# Varying a nanobody against UPF0102 protein DBX44_08940

The target was DBX44_08940, a protein of the UPF0102 family.

Target sequence: MNERGRQGEDCAARFLERKGYRILARNYRTRFGEIDLIAQQGEFLAFVEVKTRTENGWGRPAEAVSAAKQRRILLAAQEYLQLVACEWQPRFDVVEIITARGVPFLPRQIHHLEDAFCLPQGW

Starting nanobody: EVQLVESGGGLVQPGRSLTLSCAASGFSLLLSVSGWYRQAPGKQRELVAAIFLLITRMADSVKGRFTISRDNAKNSIYLQMNSLRPEDTALYYCAADDLLRGEDYWGQGTQVTVSS

The two are predicted to dock like this:
Amino acid sequence: MNERGRQGEDCAARFLERKGYRILARNYRTRFGEIDLIAQQGEFLAFVEVKTRTENGWGRPAEAVSAAKQRRILLAAQEYLQLVACEWQPRFDVVEIITARGVPFLPRQIHHLEDAFCLPQGW
Amino acid sequence: EVQLVESGGGLVQPGRSLTLSCAASGFSLLLSVSGWYRQAPGKQRELVAAIFLLITRMADSVKGRFTISRDNAKNSIYLQMNSLRPEDTALYYCAADDLLRGEDYWGQGTQVTVSS
């Protein structure tokens, strides 16, 4: 993970903590895939994908999580849930961080898309 | 060879219960999103229930009456159908999306008929 990715993840983690989430894991890796953040609040267990993009990105809309990435996240979450017996409701979120251009990492907007995907298309 | 084999369909009276079973071979339901679709004559096929881990999805028309479950040891999923109504009459299909391979699999279907 590069420096901007690390900075984005740290930013997302602090943002979620300010919203009242507890961060249970970061960069949770399995042989099938990786989850950027695992966070819990109330009845929900959020498996969070962090996306960072630069503001004024001409011709670049915010990207959805690809079908292939969604599959890898689902498989990694399955492993976590087998190891951590809990009754929290799984939820798959995206935190999008929009930064200023330039060398200093400077967040301008943070969008928390709760329940950004659930099951693959058609389910 | 990948297979999904449904069983448990039949003719029942309104208000009764049935349990559908679907056994998978050649791939893992644990690593799959799986569930049940149904299609009544002249209608579009619709999702009835889906399961992946602790995540389930139920069609609004069956919430509170139907329950989906998975038995990992038997590589099988089940649909418990309670309080059956004539509108539940349909051909019920087991289906799975193998997340590891990115492929969809379908069973041949089992008929459920709810009639007096």
């Amino acid at each position: 993970m590069n420096e901007r990715g690390r900075q984005g993840e740290d930013c997302a983690a602090r943002f979620l903590e300010r919203k009242g989430y507890r961060i249970l894991a970061r960069n949770y890796r399995t042989r099938f895939g990786e989850i950027d953040l695992i966070a819990q609040q109330g009845e929900f267990l959020a498996f969070v994908e962090v996306k960072t993009r630069t503001e004024n990105g001409w011709g670049r809309p915010a990207e959805a999580v690809s079908a292939a990435k969604q599959r890898r996240i689902l498989l990694a979450a399955q492993e976590y849930l087998q190891l951590v017996a809990c009754e929290w409701q799984p939820r798959f979120d995206v935190v999008e961080i929009i930064t200023a251009r330039g060398v200093p990492f400077l967040p301008r907007q943070i969008h928390h898309l709760e329940d950004a995907f659930c099951l693959p298309q058609g389910w | 060879e990948v297979q999904l084999v449904e069983s448990g369909g039949g003719l029942v009276q309104p208000g009764r219960s049935l349990t559908l079973s679907c056994a998978a071979s050649g791939f893992s339901l644990l690593l799959s999103v799986s569930g049940w679709y149904r299609q009544a004559p002249g209608k579009q096929r619709e999702l009835v229930a889906a399961i992946f881990l602790l995540i389930t999805r139920m069609a609004d028309s069956v919430k509170g009456r139907f329950t989906i479950s998975r038995d990992n040891a038997k590589n099988s999923i089940y649909l418990q159908m309670n309080s059956l109504r004539p509108e539940d009459t349909a051909l019920y299909y087991c289906a799975a999306d193998d997340l590891l391979r990115g492929e969809d699999y379908w069973g041949q279907g089992t008929q459920v008929t709810v009639s007096s």

The target's site spanned a helical face (including Arg71, Leu74, Leu75 and Gln78), strand residues Gln89, Pro90 and Phe92, and loops including the tail from Cys118 to Trp123. The nanobody met it with its three binding loops, CDR1 to CDR3, and part of its framework.

All structures and changes in binding were computed, not measured. Each mutant was built on and compared with the current lead, initially the starting nanobody.

## L31W/L99D

L31W/L99D was predicted to reduce affinity sharply. Binder Leu31 had touched target Leu75, while Leu99 in CDR3 had rested against target Arg71, Leu74 and Leu75. No reliable pose emerged. Crowding by tryptophan or a charge beside the target's leucines could have been responsible.

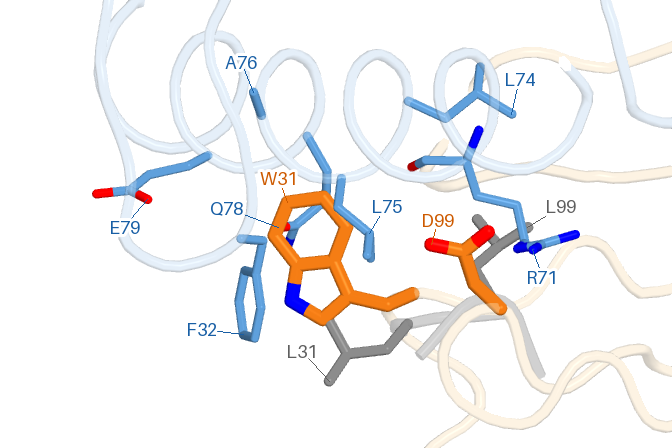
L31W/L99D overlaid on the earlier pose near target Arg71, Leu74 and Leu75, with old side chains gray, new ones orange and target residues blue. Each close-up shows one of several predicted models, with close polar atoms joined by dashes; the text counts only contacts that most of the models share.

## G35Y/G102D

Next came G35Y/G102D, modelled as a much tighter binder, and it became the current lead. Two glycines with little contact gave way to Tyr35, which packed against target Pro120, and Asp102, which formed a salt bridge with target Arg71. Added surface and charge pairing plausibly outweighed the tail contacts lost by binder Val33 and Tyr37, though neither mutation was tested alone.

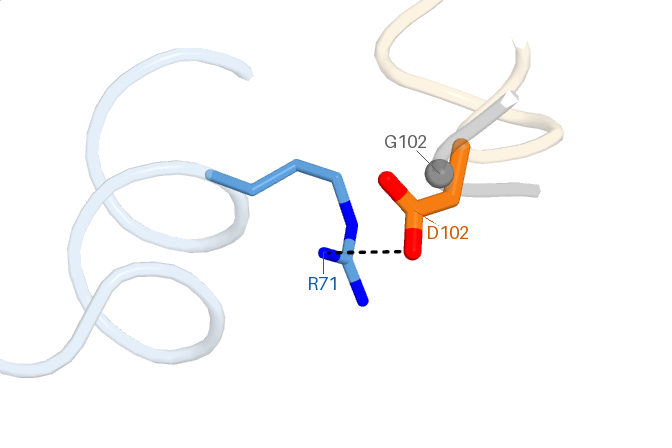
G102D beside target Arg71.

## L99N/L100F/D102W

For L99N/L100F/D102W, the prediction was a large loss in affinity. The mutant could not be placed reliably. It removed the charge paired with target Arg71, made position 99 polar and enlarged the side chain facing target Phe32, any of which might have hurt.

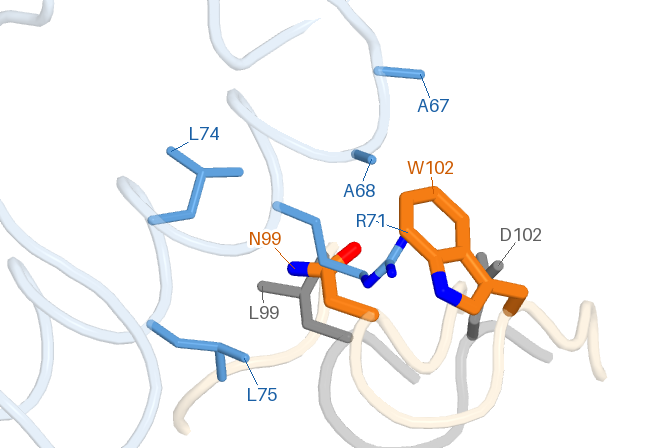
L99N and D102W overlaid on the earlier pose near target Arg71, Leu74 and Leu75.

## L30T/M58Y/A59M

L30T/M58Y/A59M was predicted to lower affinity relative to the current lead. Thr30 still met target Gln78, Met59 still met target Trp123, and position 58 remained marginal. Binder Tyr35 lost contact with target Pro120, a possible cost, although binder Leu47 gained a backbone hydrogen bond to the tail.

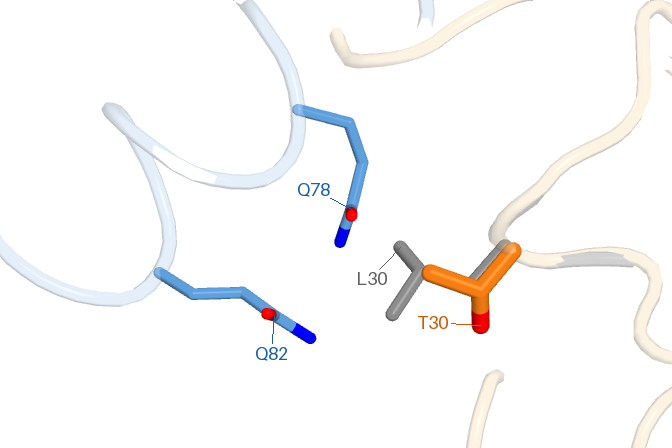
L30T beside target Gln78 and Gln82.

## R57M/L100W

With R57M/L100W, the modelled nanobody bound far more loosely. Binder Arg57 had formed a salt bridge with target Asp115 and hydrogen bonds to the tail's backbone, which methionine cannot reproduce. Tryptophan also added bulk where binder Leu100 had met target Phe32. Without a dependable pose, the cause stayed open.

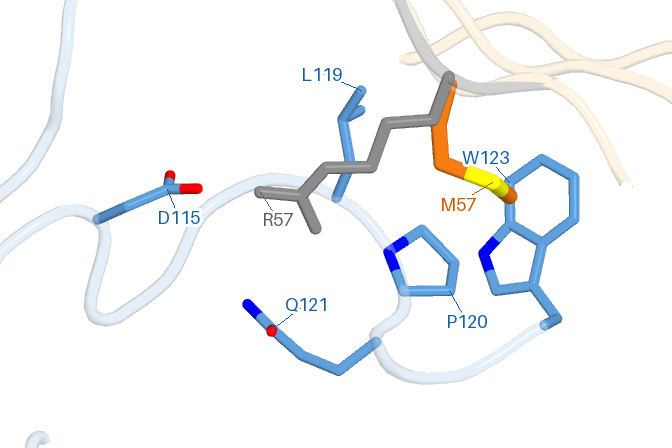
R57M overlaid on the earlier pose near target Asp115, Leu119, Pro120 and Trp123.

## A50S/L54Y

A50S/L54Y brought a large predicted loss in affinity. Ser50 kept alanine's contact with target Trp123 but lost Leu119, while Tyr54 stayed against target Pro90 but lost the backbone hydrogen bond to Gln89. A hydroxyl among nonpolar neighbours or a displaced CDR2 backbone might explain this.

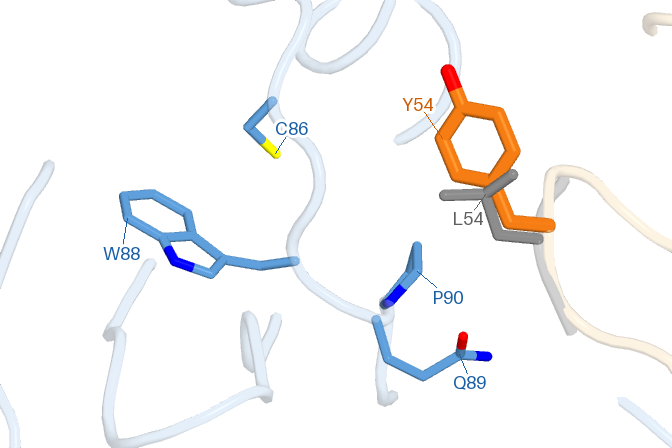
L54Y beside target Gln89 and Pro90.

## V33I

V33I was predicted to enhance affinity and was carried forward. Valine in CDR1 had only grazed target Leu74 and Leu119, whereas isoleucine packed against Leu74. Its extra carbon probably filled a small hydrophobic gap.

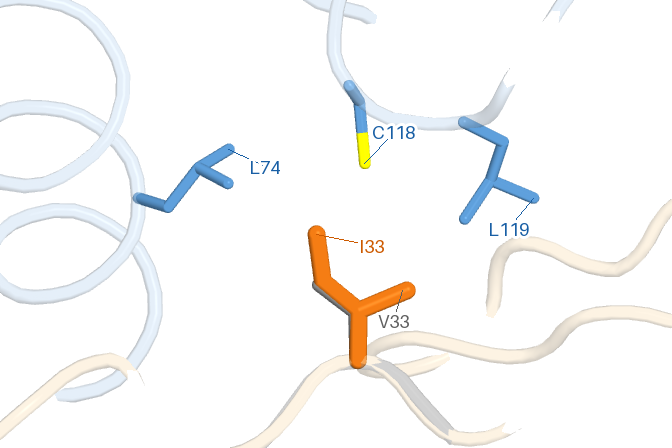
V33I beside target Leu74, Cys118 and Leu119.

## L99I

L99I yielded a far looser predicted binder than the current lead. Ile99 still reached target Arg71, Leu74 and Leu75, but binder Leu31, Ile33 and Tyr35 lost their respective contacts with target Leu75, Leu74 and Pro120. Isoleucine branches nearer the backbone than leucine, which may have shifted how CDR1 sat.

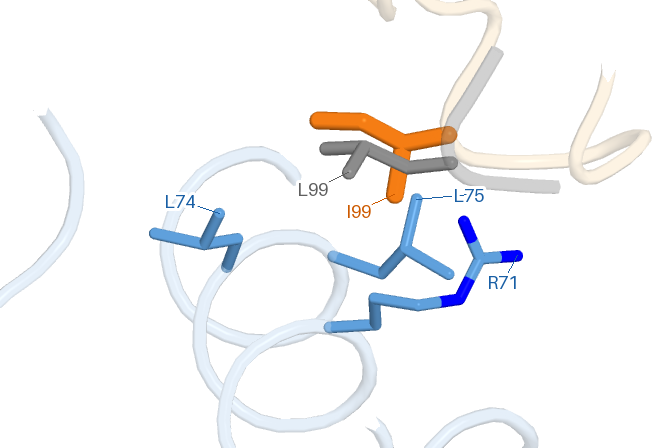
L99I beside target Arg71, Leu74 and Leu75.

## R57M

For R57M alone, the computed result was a loss in affinity. Methionine lay against target Leu119 and Pro120 but gave up arginine's salt bridge to Asp115, hydrogen bond to Pro120 and packing against Trp123. The new nonpolar contacts apparently did not compensate.

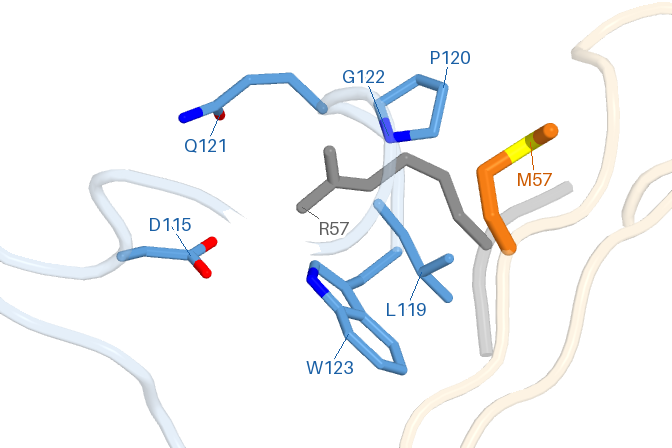
R57M beside target Asp115, Leu119, Pro120 and Trp123.

## F52W

F52W was predicted to weaken binding greatly. Binder Phe52 had nestled among target Leu74, Phe92 and Cys118, where helix, strand and tail converged. The larger ring may not have fitted, but no trustworthy pose was available to check.

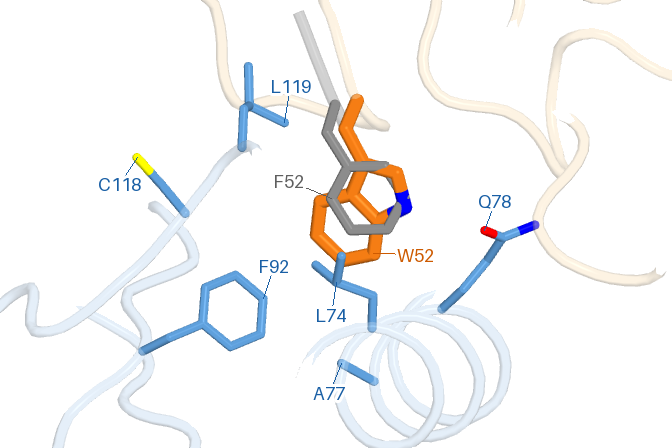
F52W beside target Leu74, Phe92 and Cys118.

## L31N/L54R/R57N

The mutant L31N/L54R/R57N was modelled as a tighter binder and became the current lead. Asn31 kept contact with target Leu75 but not Gln78. Arg54 retained leucine's contacts and added hydrogen bonds to the backbone of target Cys86 and Trp88, a role suited to a long donor side chain. Asn57 lost the salt bridge to target Asp115 yet still bonded to Pro120, and binder Leu47 and Asp60 gained backbone hydrogen bonds to target Trp123. No single mutation could be credited.

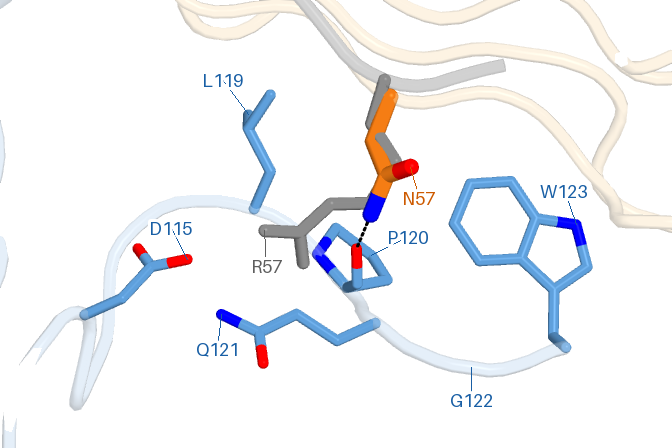
R57N beside target Asp115, Pro120 and Trp123.

## I55W

I55W gave a steep drop in computed affinity. Isoleucine had contacted target Pro90, Phe92 and Leu119. Tryptophan lost Phe92, and binder Leu30 and Ile33 lost helix contacts. Despite some gains elsewhere, the bulky ring seemed to disturb the fit.

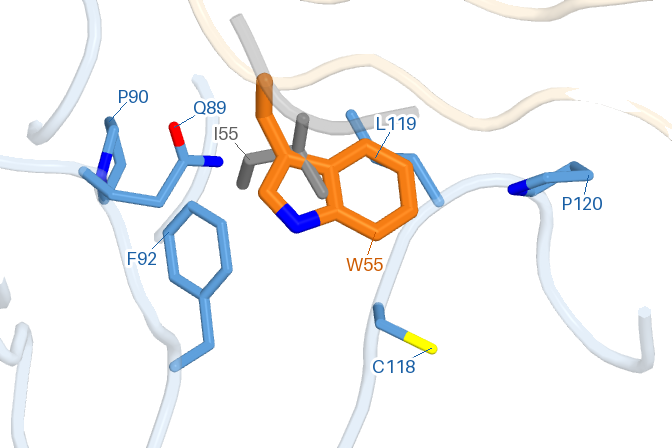
I55W beside target Pro90, Phe92 and Leu119.

## L30F/F52L/L99I

L30F/F52L/L99I was expected to reduce affinity greatly, and its pose was uncertain. It enlarged the side chain facing target Gln78 and Gln82 and removed the ring beside target Phe92. Because L99I had been costly alone, the other mutations could not be judged.

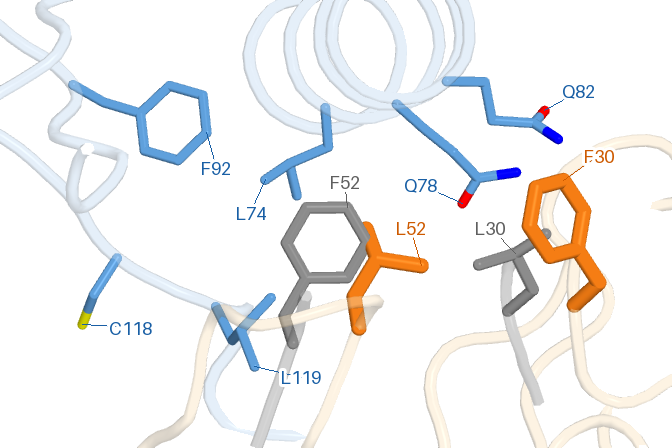
F52L and L30F near target Leu74, Gln78, Gln82 and Phe92.

## R54M/L99E

R54M/L99E produced a much looser predicted binder, with no convincing pose. Methionine could not supply arginine's hydrogen bonds to target Cys86 and Trp88. Glutamate introduced a charge where leucine had covered target Leu74 and Leu75, probably an unfavourable setting.

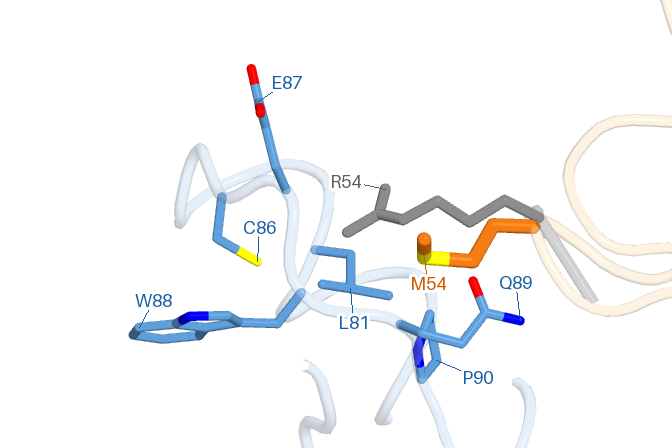
R54M overlaid on the earlier pose near target Cys86, Trp88, Gln89 and Pro90.

## Y35G/N57R/M58Y

For Y35G/N57R/M58Y, the prediction was a heavy loss in affinity. Gly35 gave up the packing against target Pro120, Arg57 bonded to target Trp123 instead of Pro120, and Tyr58 made no lasting contact. Binder Ile33 traded target Leu74 for the tail. This resembled the starting arrangement, suggesting that Tyr35 had helped position the tail.

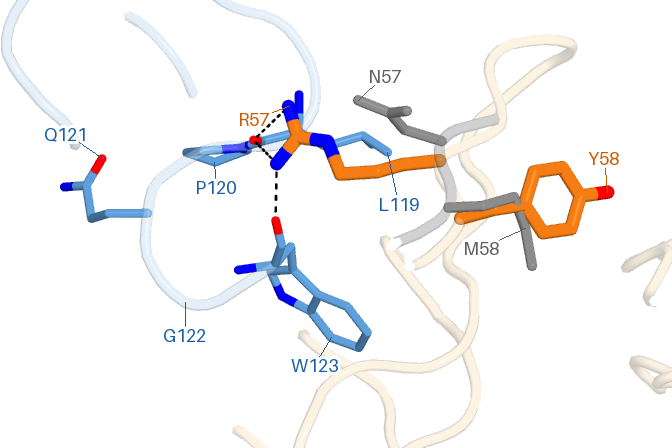
N57R and M58Y near target Leu119, Pro120 and Trp123.

## I33L/N57D/A59R

I33L/N57D/A59R was predicted to roughly preserve affinity, and the current lead stayed. Leu33 only skimmed target Leu74, Asp57 lost the hydrogen bond to target Pro120, and Arg59 met target Trp123 as alanine had. Framework bonds to the tail also vanished, so the contacts did not explain this tolerance.

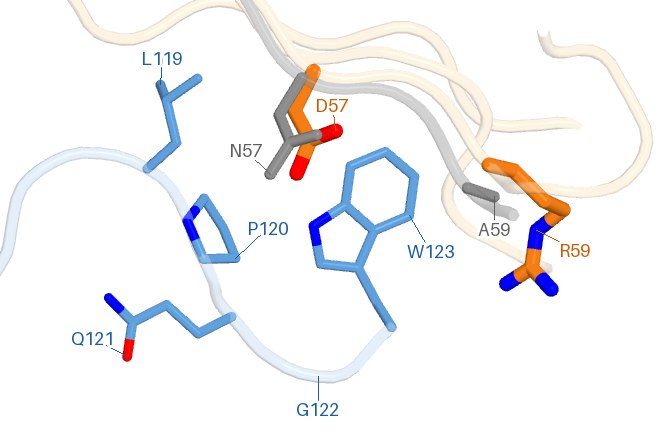
N57D and A59R near target Pro120 and Trp123.

## L30T/A50V/I51F

L30T/A50V/I51F was modelled as a far looser binder. Thr30 withdrew from target Gln78 and Gln82, and Phe51 found no stable partner. Val50 touched more of the tail, but binder Ile33, Tyr35 and Phe52 each lost packing. Added bulk in CDR2 may have displaced these neighbours.

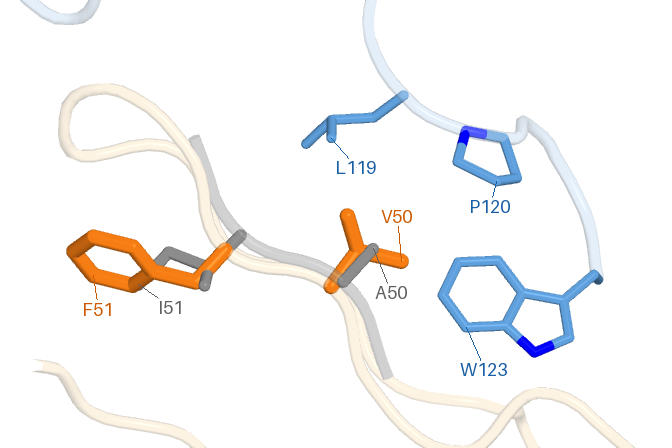
A50V and I51F near target Leu119, Pro120 and Trp123.

## What the target wants

The best design carried L31N/V33I/G35Y/L54R/R57N/G102D. It was predicted to bind far more tightly than the start, with a confidently modelled interface.

Final sequence: EVQLVESGGGLVQPGRSLTLSCAASGFSLLNSISYWYRQAPGKQRELVAAIFLRITNMADSVKGRFTISRDNAKNSIYLQMNSLRPEDTALYYCAADDLLRDEDYWGQGTQVTVSS

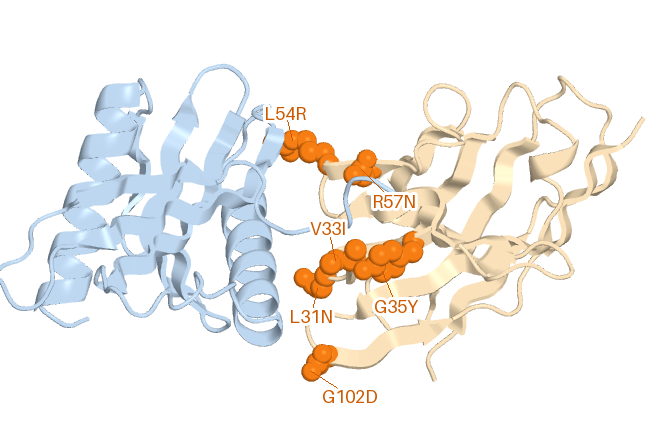
The final complex, with the target pale blue, the binder pale orange and side chains differing from the start as orange spheres.

The predictions favored a closely fitted hydrophobic centre: binder Leu99 and Ile33 on the helix, Phe52 between target Leu74 and Phe92, and Ile55 on the strand. Around it, they favored binder Tyr35 on target Pro120 together with an acidic residue at 102 opposite target Arg71. Binder Arg54 and Asn57, favored jointly with Asn31, supplied hydrogen bonds to the target's loop backbones, while the salt bridge to target Asp115 appeared dispensable.

They disfavored tryptophan at binder positions 52 and 55, methionine at 57, and every mutant that replaced Leu99 or Ala50, although Ala50 never changed alone. Shape seemed to matter as much as hydrophobicity, since even isoleucine could not stand in for Leu99.